# Nanobody substitutions at the interface with a MoaF-like protein

Target, a bacterial MoaF-like domain-containing protein: MFKYNGKAIVVDYENGYLFQIDYLSDSELKFTSLKERTDGGPMTETETYFYKELADDIFFVNWVEEAGVVVSQILDFNKMEVDTFMTWDQEAARGGRGHLVNHGVIRFPE

Starting nanobody (VHH): QVQLQESGGGSVQPGGSLTLSCAASGYTDNIFYMGWFRQAPGKENEGVAAISNFLGSTTYADSVKGRFTISRDNAKDTVYLRMNSLKPEDTAIYYCASTTKLTGLSDDYDYWGQGTQVTVSS

The site combines strand residues of the target, including Tyr17, Val69, Met86, Trp88, His99 and Leu100, with loops carrying Asn15, Thr38 to Gly41, and Gln90 to Arg94. The binder's CDR1 reaches from His99 to Asp39, CDR2 lies by Asp39 and Trp88, and CDR3 meets Asn15, Tyr17 and Thr38. Numbering is sequential along each chain and follows no antibody scheme.

All structures and binding outcomes here are computed, and none is measured. Each trial is compared with the reference, the best design up to that point. Substitutions always refer to the binder.

## CDR1 and CDR2 along the target's loops

In trial 1, Asp29Glu+Leu55Val is predicted to leave the reference the far better binder. In the reference, Asp29 rests against the target's Ala93 and Arg94 and hydrogen-bonds to the backbones of Arg94 and His99, while Leu55 touches the target's Gly40. The variant has no reliable pose. The longer glutamate may misplace the carboxylate, but the shorter valine could also contribute.

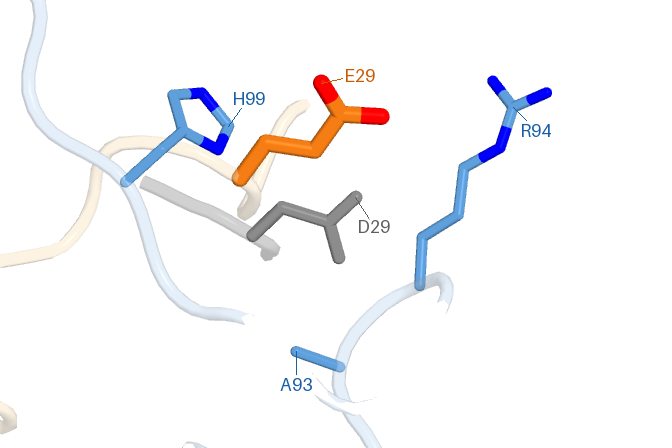
Asp29Glu beside the target's Ala93, Arg94 and His99, with the old side chain gray, the new one orange and target residues blue. Each close-up shows one of several predicted models, with close polar atoms joined by dashes; the text counts only contacts that most of the models share.

Given Asp29Ser+Ile31Tyr+Ser57Asn+Leu102Ile in trial 2, the binder is expected to bind about as well. Ser29 only grazes the target's His99, and Tyr31 makes no lasting contact. Asn57 keeps the hydrogen bond to the target's Thr38 backbone and also reaches Gly40, while Ile102 reproduces the leucine's contacts. A new bond from binder Asn53 to the target's Gln90 may help offset the losses.

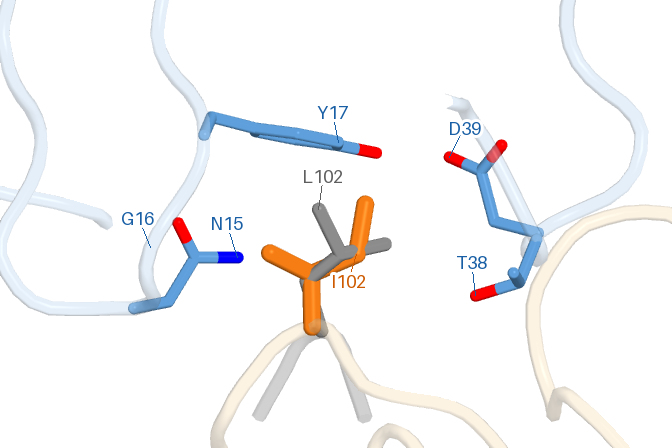
Leu102Ile with the target's Asn15, Gly16, Tyr17, Thr38 and Asp39.

The Asn53Thr variant of trial 3 is predicted to match the reference. Both residues hydrogen-bond to the target's Trp88 through their backbone, which probably explains why the exchange of small polar side chains matters little.

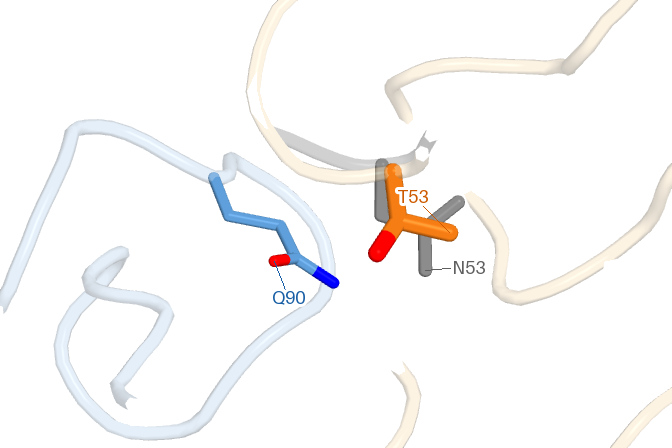
Asn53Thr near the target's Gln90.

In trial 4, Tyr33Ile makes the binder superior in predicted binding and is carried forward. Tyr33 lies against the target's Thr38 and Asp39 and hydrogen-bonds to both, whereas Ile33 has no steady contact. Binder Leu55 moves from the target's Gly40 to Trp88, while binder Phe32 and Asn53 lose their Trp88 contacts. These changes do not readily explain the gain, although a smaller side chain may let the loops settle more comfortably.

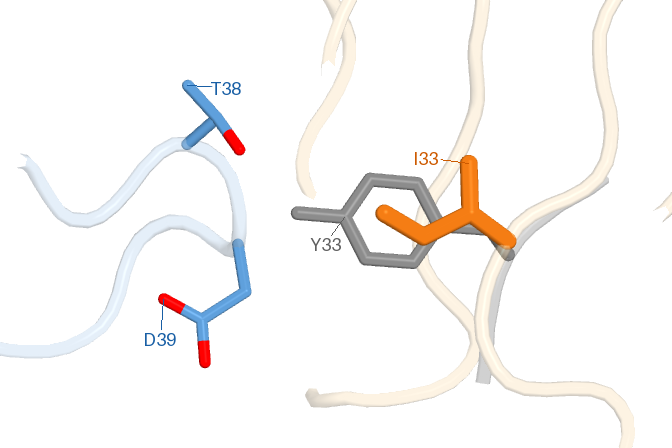
Tyr33Ile beside the target's Thr38 and Asp39.

## The surface around target Asp39, Tyr17 and Trp88

In trial 5, Ser52Lys+Leu102Ser sharply decreases predicted affinity, and no dependable pose emerges. In the reference, Ser52 sits against the target's Asp39, and Leu102 covers Gly16, Tyr17 and Asp39. Lysine may be too long for position 52 despite its complementary charge, and serine removes most of the nonpolar surface at 102.

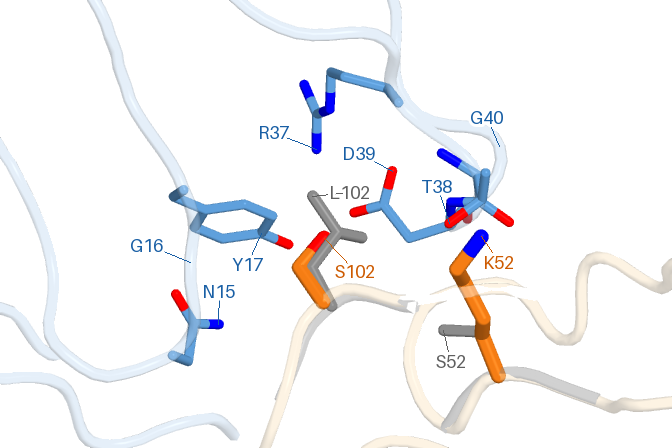
Ser52Lys+Leu102Ser laid onto the reference pose, near the target's Asn15, Tyr17, Thr38 and Asp39.

With Ser52Asn+Phe54Arg in trial 6, the reference remains the better binder in the prediction. Asn52 still touches the target's Asp39. Phe54 packs against the target's Asp39, Val69, Met86 and Trp88; Arg54 gives up Met86 but forms salt bridges to Asp39 and Glu65 and a hydrogen bond to Tyr17. It also approaches the target's Arg37, so repulsion and the cost of burying a charge may outweigh those gains.

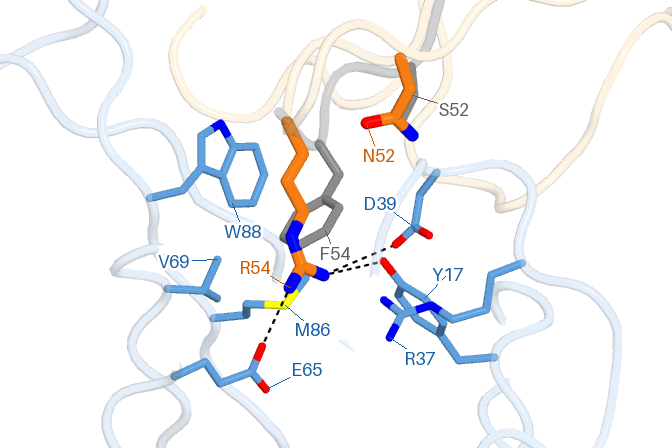
Ser52Asn+Phe54Arg among the target's Tyr17, Arg37, Asp39, Glu65 and Trp88.

Given Ser52Thr+Leu102Ile in trial 7, the binder is predicted to bind worse. Thr52 stays against the target's Asp39. Ile102 keeps the backbone bond to the target's Asn15 and the packing on Tyr17, but leaves Gly16 and Asp39. Since isoleucine preserves those contacts in trial 2, the branched threonine or the changed background may be responsible.

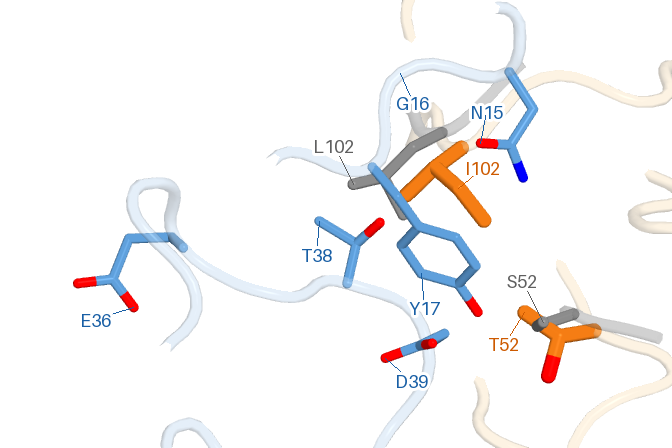
Ser52Thr+Leu102Ile near the target's Asn15, Gly16, Tyr17 and Asp39.

The Phe32Leu+Ser52Tyr+Thr59Pro+Leu102Phe variant of trial 8 is predicted to bind far worse. Leu32 retains the target's Tyr17 but loses Asp39 and Leu100, and Pro59 loses a marginal contact with Thr38. Tyr52 hydrogen-bonds to the target's Thr38, and Phe102 extends to Glu36 and Arg37, yet binder Thr103 loses its backbone bond to Thr38. The new rings may crowd this loop, and proline may strain CDR2.

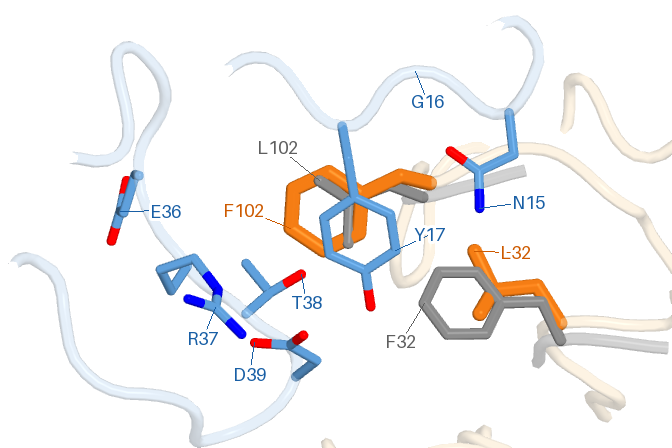
Phe32Leu and Leu102Phe with the target's Tyr17 and its Glu36 to Asp39 loop.

In trial 9, Phe32Leu+Phe54Ile+Gly56Asp+Thr100Glu puts the binder on par with the reference in modelled binding. Leu32 keeps only the target's Tyr17, Ile54 keeps only Trp88, and Asp56 makes no stable contact. Binder Glu100 gains a backbone bond to the target's Asn15 and packs against its Leu100, while binder Tyr27 engages His99. These gains may compensate for the lost aromatic packing.

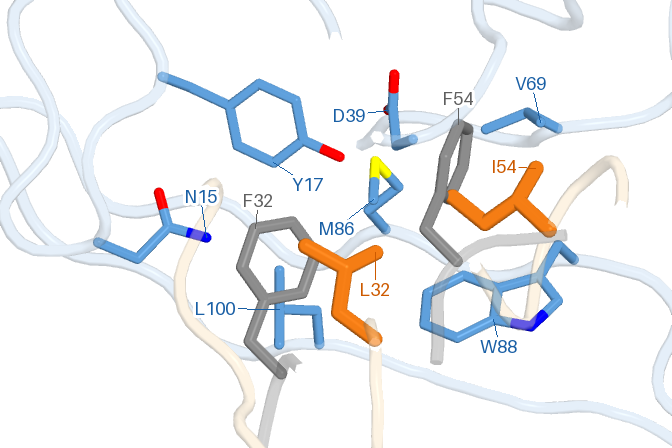
Phe32Leu and Phe54Ile with the target's Tyr17, Asp39, Val69, Met86 and Trp88.

In trial 10, Phe54Ile+Leu55Arg increases predicted affinity, and this variant becomes the reference. Ile54 again touches only the target's Trp88. Position 55 leaves the target's Val69 and Trp88, with the arginine lying along Gly40 and Gly41, where a long side chain can plausibly keep its charge in solvent. Binder Tyr27 and Asp29 also recover their hydrogen bonds to the target's His99 and Arg94. The gain may reflect better seating overall and cannot be assigned to either substitution.

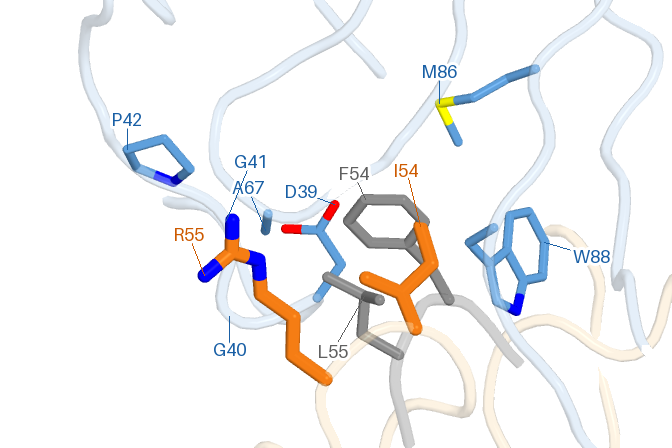
Phe54Ile+Leu55Arg beside the target's Asp39, Gly40, Gly41 and Trp88.

## CDR1 at target His99 and the neighbouring loop contacts

With Asn30Tyr+Ser52Phe+Ser57Arg+Leu102Met in trial 11, the reference is predicted to stay ahead. Position 30 shifts from the target's His99 to its Val101 and Asn102, and the backbone bond of binder Asp29 moves from His99 to Val101, suggesting that CDR1 slides along the strand. Phe52 cannot make the serine's hydrogen bond to the target's Asp39 backbone. Met102 packs only against the target's Tyr17, and Arg57 remains peripheral.

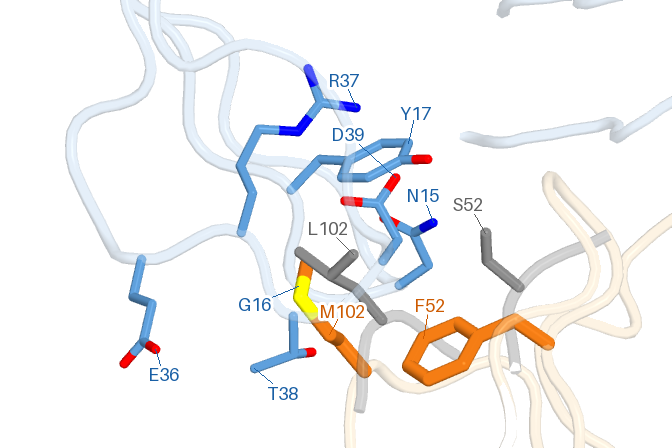
Ser52Phe and Leu102Met near the target's Tyr17, Thr38 and Asp39.

Given Asp29Tyr+Thr100Lys in trial 12, the binder is expected to bind far worse. Tyr29 merely brushes the target's His99, giving up the aspartate's hydrogen bonds, and binder Tyr27 and Asn30 also release His99. Lys100 loses the threonine's backbone bond to the target's Asn15 and its packing on target Leu100. A new salt bridge from binder Arg55 to the target's Asp39 apparently cannot compensate.

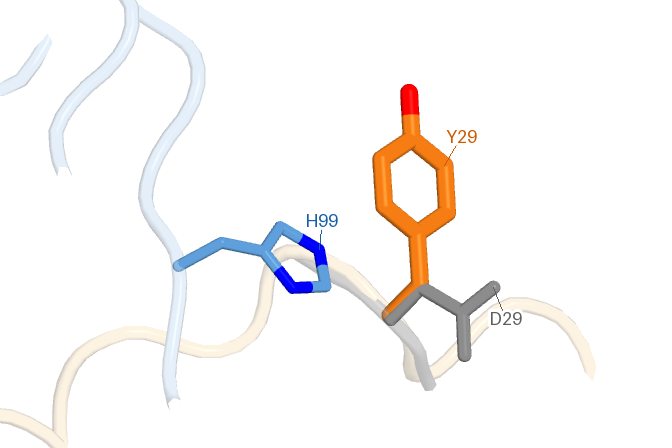
Asp29Tyr by the target's His99, with the earlier binder laid onto the new pose.

The Asp29Phe+Phe32Trp+Arg55Met+Thr100Ile variant of trial 13 is computed to bind far worse. Its pose is too uncertain to assign contacts. Phenylalanine lacks the carboxylate that suits the target's Arg94 backbone, and tryptophan adds bulk beside Tyr17 and Asp39. Positions 55 and 100 also lose their polar groups, so no single cause stands out.

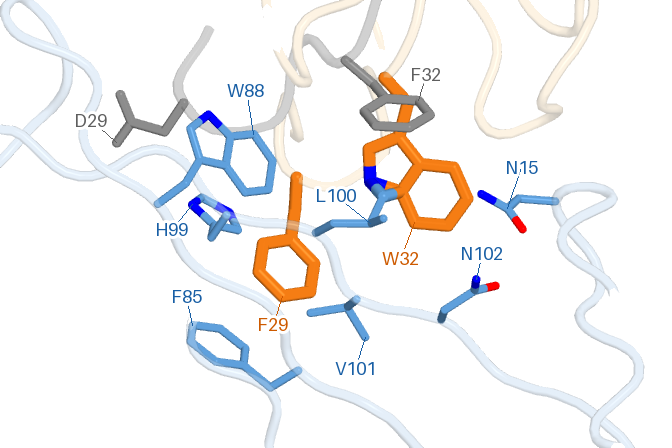
Asp29Phe and Phe32Trp near the target's Trp88, His99, Leu100 and Val101.

In trial 14, Asp29Gln+Asn30Tyr+Ser52Tyr+Arg55Leu makes the binder far inferior in predicted binding, with no trustworthy pose. The substitutions enlarge Asp29 and Asn30 beside the target's His99, put a ring in place of Ser52 against Asp39, and remove the arginine from Gly40 and Gly41. Disturbing both ends of the interface together may be too much to accommodate.

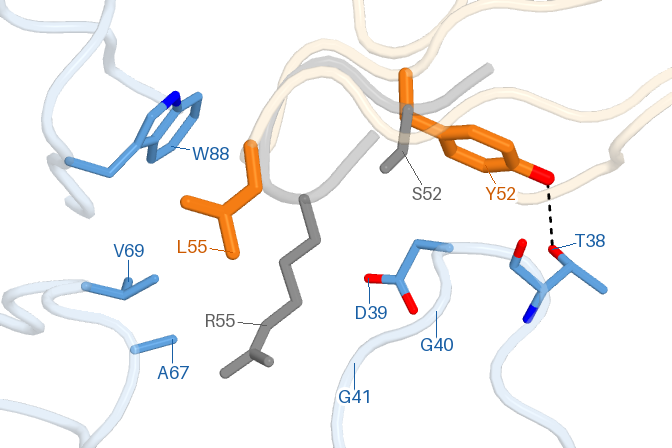
Ser52Tyr and Arg55Leu near the target's Thr38, Asp39, Gly40 and Trp88.

In trial 15, Asp29Asn+Phe32Asp+Arg55Thr+Leu102His greatly lowers predicted affinity, and the complex again cannot be placed with confidence. Phe32 and Leu102 both pack against the target's Tyr17 and Asp39 in the reference. Polar replacements would weaken that packing, and Asp32 could repel Asp39. The lost charges at 29 and 55 may add to the effect.

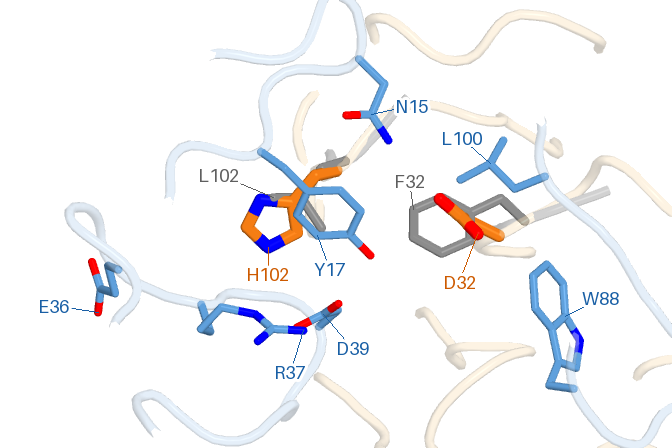
Phe32Asp and Leu102His with the target's Asn15, Tyr17 and Asp39.

With Asp29Tyr+Thr103Ile in trial 16, the reference is expected to remain the better binder. Tyr29 packs against the target's His99 but loses the hydrogen bonds to it and to Arg94, and binder Tyr27 loses its His99 bond too. Ile103 drops the backbone bond to the target's Thr38. As in trial 12, the ring seems a poor replacement for the aspartate's polar contacts.

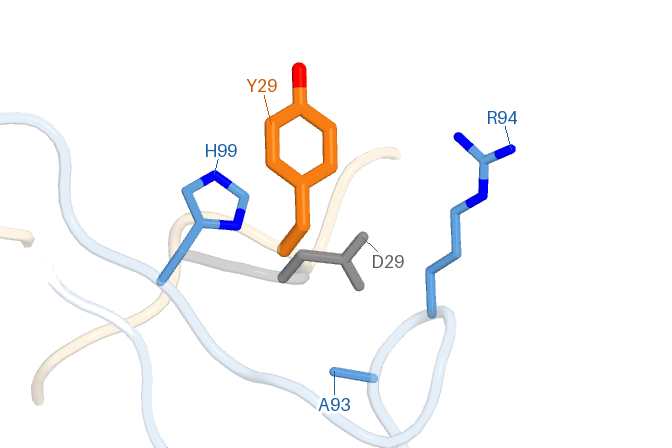
Asp29Tyr beside the target's Ala93, Arg94 and His99.

## The three CDRs around the target's Thr38 to Gly40 loop

Given Tyr27Leu+Ser52Asn+Ser57Asn+Thr100Ser in trial 17, the binder is expected to bind worse. Leu27 has no hydroxyl to offer the target's His99, Asn52 loses the bond to the Asp39 backbone, and Ser100 loses the bond to Asn15. Asn57 gains hydrogen bonds to the target's Thr38 and Gly40 backbones, but these appear insufficient against losses spread over the interface.

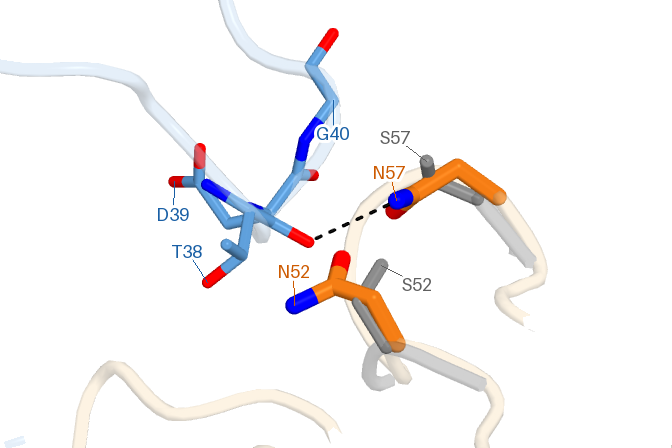
Ser52Asn and Ser57Asn with the target's Thr38, Asp39 and Gly40.

The Phe32Leu+Gly56Asp+Ser57Lys+Thr103Leu variant of trial 18 is predicted to bind better and becomes the reference. Leu32 keeps the packing on the target's Tyr17 and Asp39, Leu103 keeps the backbone bond to Thr38, and Asp56 has no persistent contact. Lys57 packs against the target's Asp39 and Gly40, which the serine only skims; its charge may suit this acidic loop, though no salt bridge appears. Binder Ile33 and Lys101 also gain contacts with the target's Thr38 and Asn15, respectively. The credit belongs to the combination.

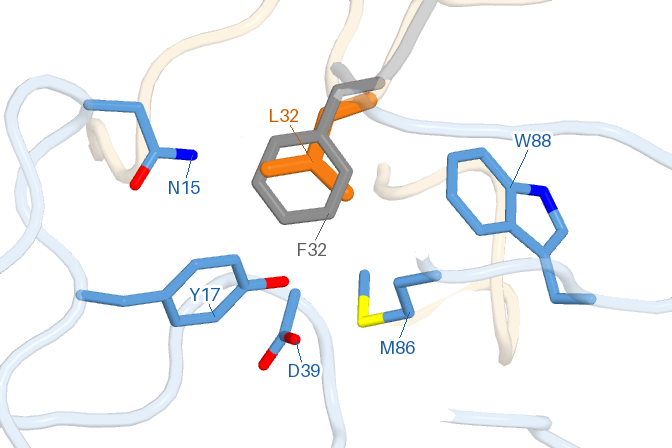
Phe32Leu with the target's Asn15, Tyr17, Asp39, Met86 and Trp88.

## The complete interface

The best design carries Phe32Leu+Tyr33Ile+Phe54Ile+Leu55Arg+Gly56Asp+Ser57Lys+Thr103Leu. It is predicted to bind far better than the starting nanobody, and its interface is modelled with confidence.

Final sequence: QVQLQESGGGSVQPGGSLTLSCAASGYTDNILIMGWFRQAPGKENEGVAAISNIRDKTTYADSVKGRFTISRDNAKDTVYLRMNSLKPEDTAIYYCASTTKLLGLSDDYDYWGQGTQVTVSS

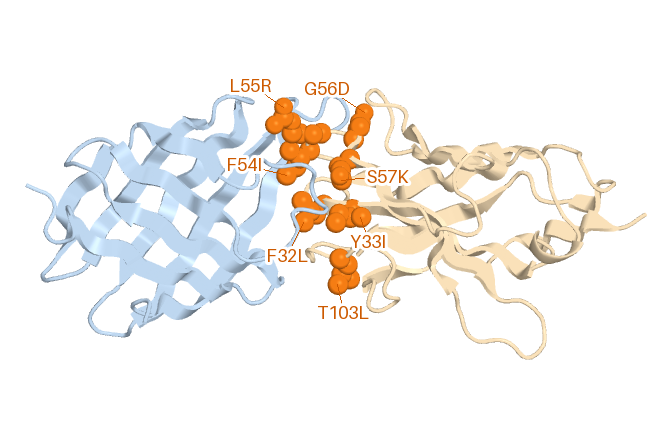
The final complex, with the target pale blue, the binder pale orange and side chains that differ from the start as orange spheres.

The predictions favor a polar anchor at the target's His99 and Arg94, supplied by binder Tyr27, Asp29 and Asn30, with framework Asn74 bonding to the target's Glu91 and Ala92. Serine at 29 is tolerated in one combination, but every variant with a larger residue there is predicted to fare worse. Against the target's Tyr17 and Asp39, the predictions favor medium-sized hydrophobic side chains, notably leucine at 32 and 102. Isoleucine is preferred to tyrosine at 33 and suffices at 54, beside the target's Trp88.

Around the target's Asp39, the favored arrangement is a small serine at 52, with long basic side chains further out at 55 and 57. Binder positions 100, 102 and 103 hold the target's Asn15 and Thr38 through backbone hydrogen bonds that are worth preserving. Most substitutions are tested in groups, so individual preferences remain inferences. With that limit, the predictions argue against anything larger than serine at 52, aromatic rings at 29, polar residues at 32 or 102, and arginine at 54 near the target's Arg37.